# A nanobody against a Salinibacterium OB-fold protein

The surface this binder covers is a stretch of β-strands bearing tryptophans, aliphatic side chains and serines, flanked by a helix with two phenylalanines and by the N-terminal loop. It belongs to a Zn-ribbon domain-containing OB-fold protein from an unclassified Salinibacterium. All structures and binding effects described here are computed, not measured.

Target sequence: MNHPVVIRDAASSDFFEALSRDVFLLTRDRETGRVLDVQETPHMDPDRIEQFAASGYATVVSSSIIHIRGAGGVPSRDFVGIVRLDEGPWWWTRFGEVDSLLPEGARMRVAFDKSSVDRGGEVIPFFVPRIP

Starting nanobody (VHH): QVQLQESGGGLVQAGGSLRLSCAASGSIDGVVMMGWYRQAPGKEREFVAGIFIDGKTVYADSVKGRFTISRDNDTVYLQMNSLKPEDTAVYYCAAINFRNIIGLGRLAYWGQGTQVTVSS

Backbone model:
Amino acid sequence: MNHPVVIRDAASSDFFEALSRDVFLLTRDRETGRVLDVQETPHMDPDRIEQFAASGYATVVSSSIIHIRGAGGVPSRDFVGIVRLDEGPWWWTRFGEVDSLLPEGARMRVAFDKSSVDRGGEVIPFFVPRIP
Amino acid sequence: QVQLQESGGGLVQAGGSLRLSCAASGSIDGVVMMGWYRQAPGKEREFVAGIFIDGKTVYADSVKGRFTISRDNDTVYLQMNSLKPEDTAVYYCAAINFRNIIGLGRLAYWGQGTQVTVSS
């Protein structure tokens, strides 16, 4: 397990509830239909937003290798980056099931990291290569 | 805890250039990207450009080809060319921590912001 335990707040409660059911929940502006970036949702009028289940598919915008300490302080190589969700917004993420840098344009799907649940943590989304 | 200090904002005519600087101090443990966001009056804060700790860069479509991000040690720069009135905003330096990637806004430490105003 490479991450500290994530704690939800009131604004993120629905998102994490959906993740517990393997649903990647997004929000959009009810009037325009624009799917909101994660940084926008806490600042929006609740009456203007609506939630929906995302496809879970995305395309790599950028990927990078970082060196962080995993559980027990053991160094690890992790793949991180940005995807563009099929619904439009960018999403900052870790990548799983990869052994080299992902090229821009690679097709991905969401997966759900449940490794922290037994410690009271949340299910965390990450992206893996889509099997053709 | 990382601390971020922006400088270099100002008033410039359309078509002009500015270079923003962001000095980072303190602990960068867990930070995987440094970059810039901006917020115009009445709009949400939006991503502009970022540079990963391995040196890779990424740009929002609206600034690609006009803005260049770079890093020299603990200082991140944003070279802004061919400025448009639409670029008028407060620009915030950000340090993004992917250790708590949950998609809900706890990814970044912010500077205090520097105003960029582009007159037509």

Numbering is sequential along each chain and follows no antibody scheme. At the start, the binder's CDR2 lays Phe52 and Val58 around target Ile82, while CDR1 Val32 meets target Ile66. CDR3 places Ile101 on target Trp92, Ile102 on target Val6 and Leu104 on the helix. Each mutant is made from the working design, the best one so far, and its substitutions carry forward only if it replaces that design.

## The strand face and its neighbors

Predicted affinity after V58S/R99I stands far below that of the working design. Beforehand, Val58 rests against target Ser62, Ile82 and Trp90, and CDR3 Arg99 against target Pro4. The mutant cannot be placed reliably. Serine may be too small and polar for the Trp90 patch, but the change at 99 could also contribute.

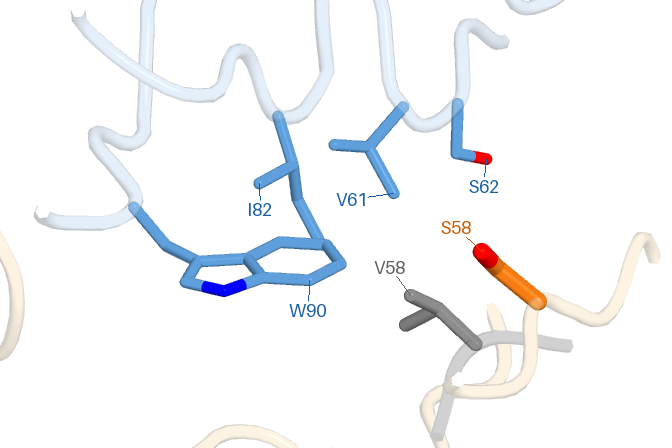
V58S is shown with the old side chain gray, the new one orange, and target Val61, Ser62, Ile82 and Trp90 blue. Each close-up shows one of several predicted models, with close polar atoms joined by dashes; the text follows the consensus of the predictions, so the two can differ.

Modelled binding, given D54Y/I102P, drops steeply. The substitutions remove CDR2 Asp54, which hydrogen-bonds to target Ser64, and the isoleucine lying on target Val6. No dependable pose emerges, so a lost hydrogen bond and a CDR3 backbone constrained by proline are only possible explanations.

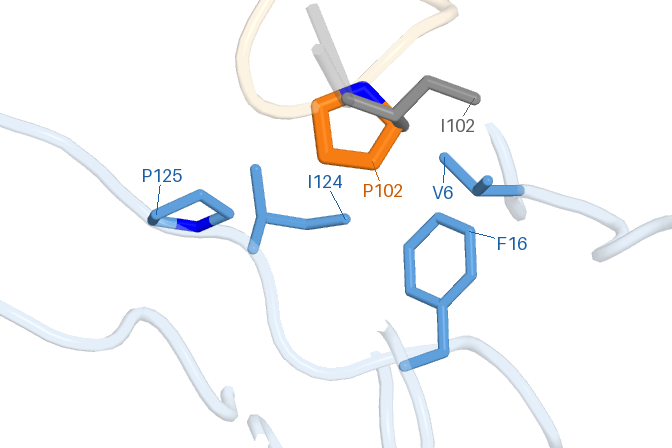
I102P is shown with target Val6, Phe16, Ile124 and Pro125.

With K56H/V58L/I102R in place, the binder is expected to bind far worse. CDR2 Lys56 originally donates a hydrogen bond to the backbone of target Ser63, which the shorter histidine may not reach. Arg102 would bring a charge to the nonpolar surroundings of target Val6. The mutant's placement is too uncertain to check either idea.

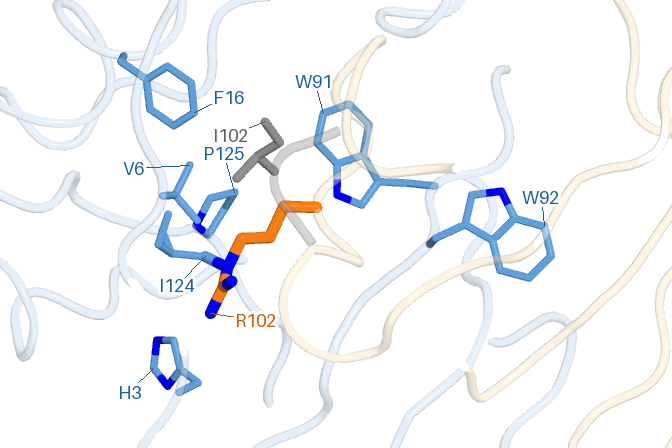
I102R appears near target Val6, Phe16, Trp91, Trp92 and Ile124.

Computed affinity following I101T/I102Y decreases sharply. Ile101 normally lies across target Trp92, Thr93 and Arg94, next to Ile102 on target Val6. Both replacements add a hydroxyl, which is costly to bury without a partner, though there is no trustworthy pose to support this reading.

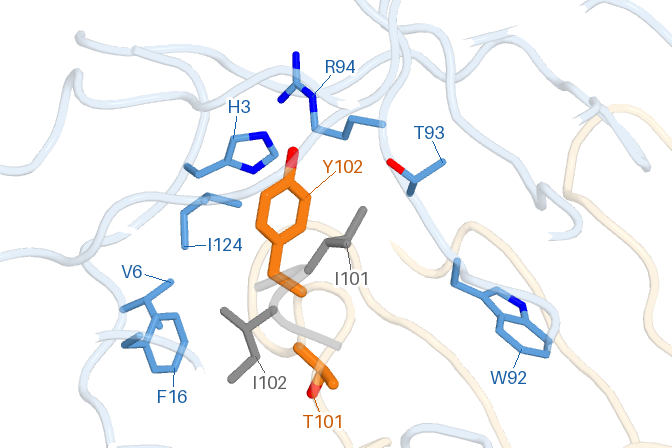
I101T/I102Y is laid onto the earlier design's pose, beside target Val6, Trp92, Thr93 and Arg94.

Once V58L/L104T is in the sequence, predicted affinity is lower. Leu58 only grazes target Ile82, giving up valine's packing on Ser62 and Trp90. On the target helix, Thr104 keeps Phe15 and Phe16 but loses Ser12, and it offers the rings less hydrocarbon than leucine does. Either change could explain the loss.

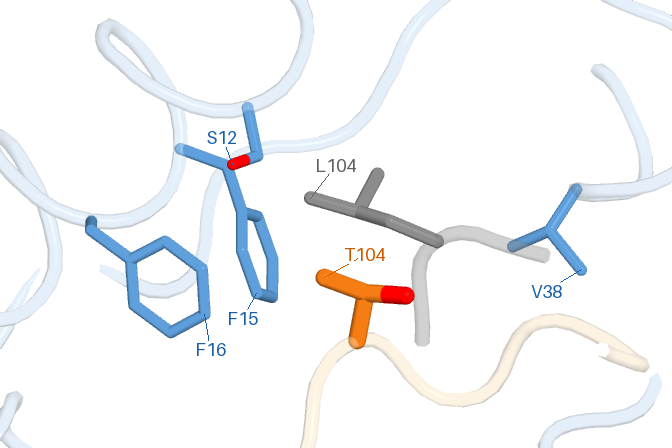
L104T is shown with target Ser12, Phe15, Phe16 and Val38.

Introduced into the working design, V32T/V58W produces a large loss in modelled binding. Threonine adds polarity where Val32 meets target Ile66, and an indole may not fit the space Val58 occupies beside target Trp90. The new contacts cannot be assigned with confidence.

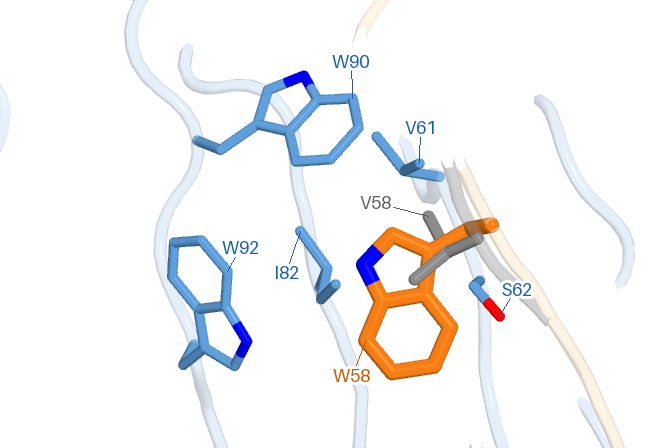
V58W is laid onto the earlier design's pose, among target Ser62, Ile82, Trp90 and Trp92.

Predicted affinity after V58L/F98L/G105R stands about level with that of the working design, which is retained. Here Leu58 does settle against target Val61, Ser62 and Trp90, so leucine can be accommodated. In CDR3, Leu98 keeps phenylalanine's contact with target Val80, while Arg105 merely brushes target Val38, Gln39 and Pro42.

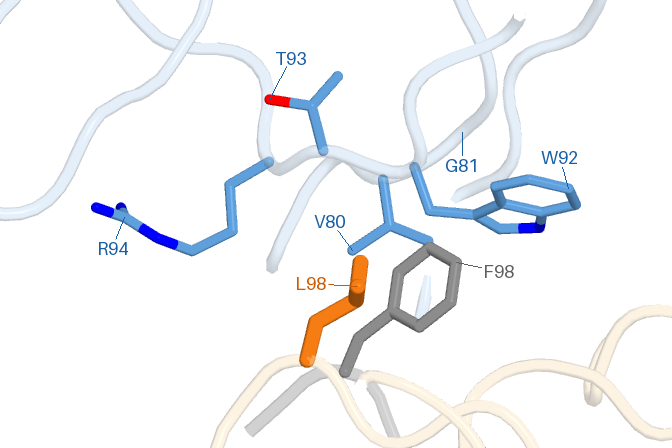
F98L appears with target Val80, Gly81, Trp92, Thr93 and Arg94.

Computed binding, given V32I/F98W/R106F, drops. Val32 and Phe98 sit on target Ile66 and Val80 respectively, and CDR3 Arg106 has no stable partner. Enlarging the first two may crowd the strands, but without a reliable pose the cause stays open.

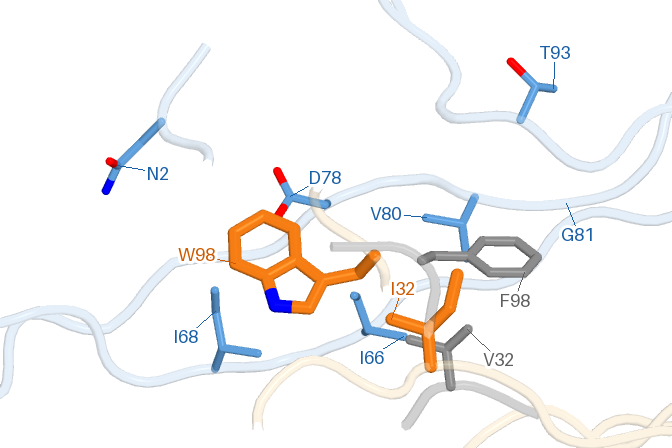
V32I/F98W is shown near target Ile66, Ile68, Val80 and Thr93.

## The serine strand and the helix

With F52W/I102L in place, the binder is predicted to bind far better, and this mutant becomes the working design. Trp52 preserves phenylalanine's packing on target Ser64, Val80, Gly81 and Ile82 and adds a hydrogen bond to Ser62, as its indole NH allows. Leu102 keeps target Val6 and also reaches His3 and Arg94. Both changes plausibly help, outweighing the loss of the hydrogen bond from Lys56 to target Ser63.

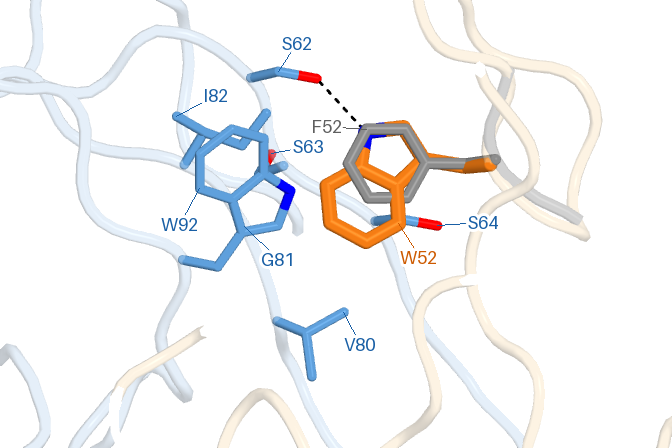
F52W is shown with target Ser62, Ser64, Val80, Gly81 and Ile82.

Modelled affinity following K56R/G105F/A108F increases, and all three substitutions carry forward. Each position previously has little or no contact. Now Arg56 lies against target Ser64 and Leu101, Phe105 against target Ser12, Phe15 and Val38, and CDR3 Phe108 against target Gln39 and Trp92, with a backbone hydrogen bond to Gln39. Asp54 gains a hydrogen bond to the backbone of target Ile65. The wider coverage seems to repay a lost salt bridge between framework Asp61 and target Arg84.

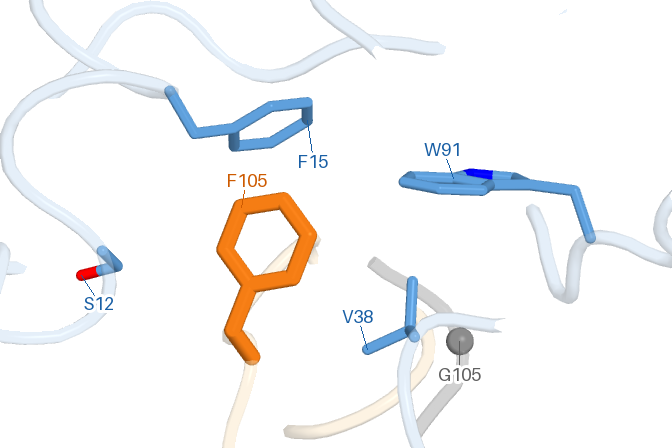
G105F is shown by target Ser12, Phe15, Val38 and Trp91, with the old binder laid onto the new pose.

Once V32I/Y59L/I101L is in the sequence, expected affinity is essentially unchanged, and the mutant is set aside. Ile32 still meets target Ile66, and the binder's Leu101 covers target Val80, Trp92, Thr93 and Arg94 as isoleucine does. CDR2 position 59 loses only a glancing contact with target Trp90.

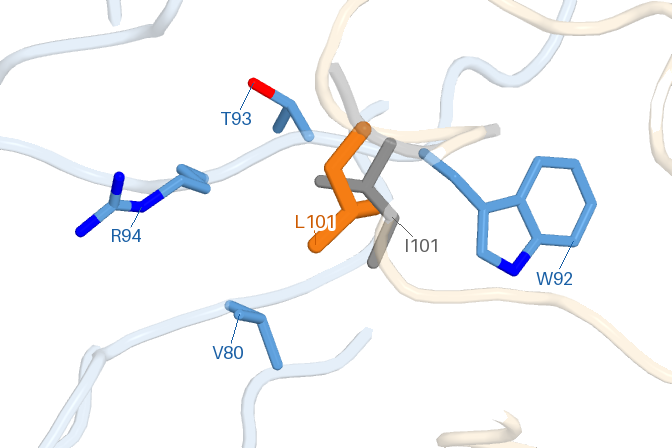
I101L appears with target Val80, Trp92, Thr93 and Arg94.

The double reversion W52F/R56K produces a large loss in predicted binding. Phe52 covers the same residues as tryptophan but cannot hydrogen-bond to target Ser62. Lys56 regains the backbone of target Ser63 while giving up arginine's packing on target Ser64 and Leu101. This again suggests that the indole matters, although position 52 has not changed alone.

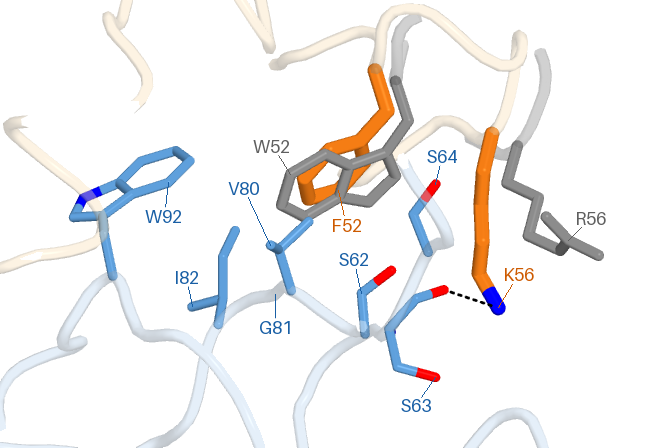
W52F/R56K is shown with target Ser62, Ser63, Ser64, Val80 and Ile82.

## CDR3 between target Trp92 and the N-terminal loop

Computed affinity after I101G/F105M stands below that of the working design. Glycine has no side chain to cover target Val80, Trp92, Thr93 and Arg94, and Met105 loses the ring's contacts with target Ser12, Phe15 and Val38. Phe98 moves onto the vacated patch but leaves target Ile66 and Ile68, so the compensation appears incomplete.

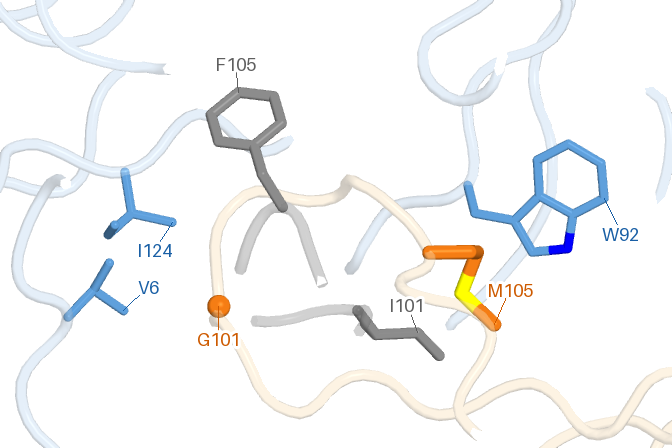
I101G/F105M is shown by target Val6, Trp92 and Ile124, with the old binder laid onto the new pose.

Predicted binding, given N100V/I101L, rises, and this mutant becomes the working design. Asn100 has no lasting contact, and Val100 only skims target Trp92. The binder's Leu101 keeps target Val80, Trp92 and Thr93 but not Arg94, so the contacts do not explain the gain. Since I101L also appears in a neutral mutant, Val100 may be responsible, perhaps by shaping the loop, but the accompanying substitutions leave this unsettled.

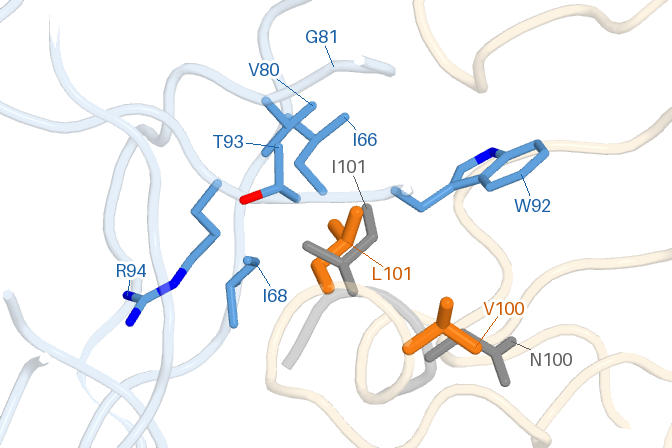
N100V/I101L appears near target Val80, Trp92, Thr93 and Arg94.

With R56F/Y59H/F105Y in place, the binder is expected to bind worse. Phe56 keeps target Leu101 but loses Ser64, and His59 drops the faint contact with target Trp90. Tyr105 packs much as phenylalanine does and hydrogen-bonds to the backbone of target Ala11, but its own backbone no longer bonds to target Gln39. A new hydrogen bond need not mean a net gain.

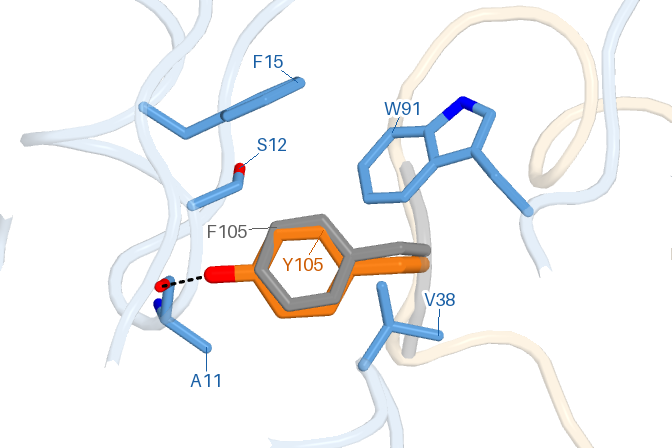
F105Y is shown with target Ala11, Ser12, Phe15, Val38 and Trp91.

Modelled affinity following V100W/L101V decreases. The binder shifts, with Trp100 reaching target Val6 and Ile124 while the shorter Val101 loses its hold on target Val80, Trp92 and Thr93. Phe98 again moves toward the uncovered strands, abandoning target Pro4 and Ile68. The added ring apparently does not repay this rearrangement.

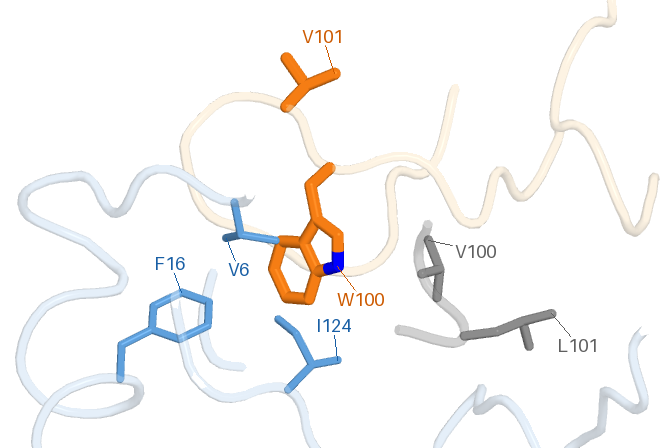
V100W/L101V is shown by target Val6, Phe16 and Ile124, with the old binder laid onto the new pose.

Once R99K/G103S is in the sequence, predicted affinity is lower. Position 99 exchanges a light touch on target Pro4 for a backbone-to-backbone hydrogen bond with Val5, and Ser103 loses glycine's slight contact with the target helix. The pose changes, taking the binder's Leu101 off target Val80 and Phe98 off target Pro4 and Ile68. Glycine may permit a loop shape that serine disfavors.

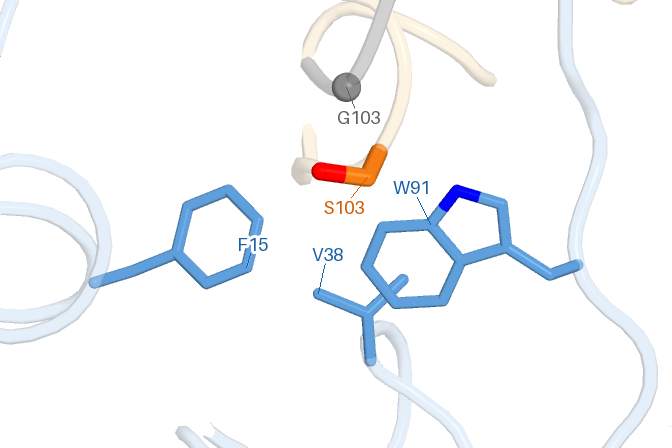
G103S is shown by target Phe15, Val38 and Trp91, with the old binder laid onto the new pose.

Introduced into the working design, R56N/L102F produces little net change in computed binding and is not kept. Asn56 trades arginine's packing for a hydrogen bond to the backbone of target Ser63. Phe102 retains leucine's contacts with target His3, Pro4, Val6, Arg94 and Ile124 and adds Ile68. Both substitutions may be tolerated, or their effects may cancel.

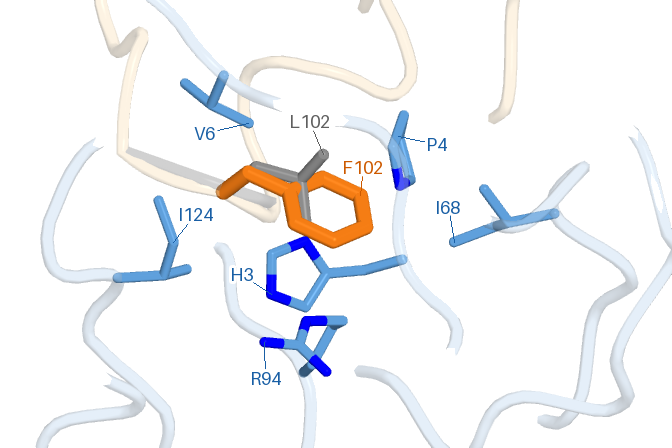
L102F appears with target His3, Pro4, Val6, Ile68, Arg94 and Ile124.

## The whole interface

The best design carries F52W/K56R/N100V/I101L/I102L/G105F/A108F. It is predicted to bind far better than the start, and its interface is modelled with confidence.

Final sequence: QVQLQESGGGLVQAGGSLRLSCAASGSIDGVVMMGWYRQAPGKEREFVAGIWIDGRTVYADSVKGRFTISRDNDTVYLQMNSLKPEDTAVYYCAAINFRVLLGLFRLFYWGQGTQVTVSS

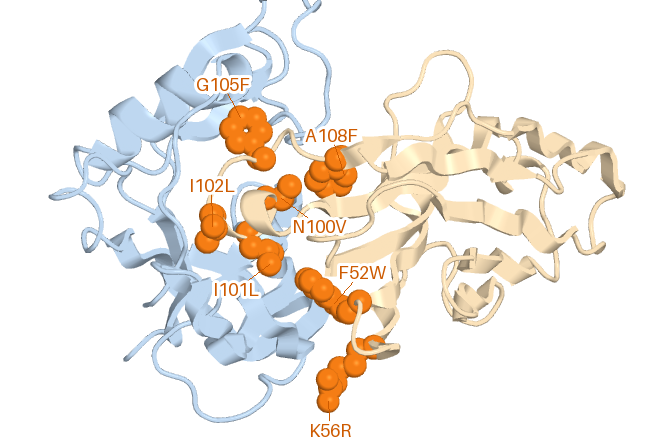
The final complex is shown with the target pale blue, the binder pale orange and the side chains that differ from the start as orange spheres.

The predictions favor broad hydrophobic coverage of the target's strands and helix, supported by hydrogen bonds. Because every mutant combines substitutions, each single-position preference is an inference. In CDR2, the favored residues are tryptophan at 52, covering target Val80 and Ile82 while bonding to Ser62, aspartate at 54 by target Ser64, and a compact aliphatic residue at 58 against target Trp90. Arginine suits 56, where asparagine also seems acceptable.

In CDR3, the predictions favor leucine or isoleucine at 101 over target Trp92, preceded by valine at 100. Position 102 suits leucine, or perhaps phenylalanine, against the target's N-terminal loop. Gly103 and Leu104 are worth keeping, with phenylalanines at 105 by target Phe15 and at 108 by target Gln39 and Trp92.

The changes to avoid are those that accompany weaker predicted binding: serine or tryptophan at 58, smaller side chains at 101, proline, arginine or tyrosine at 102, and any that pull CDR3 off the patch around target Val80 and Trp92.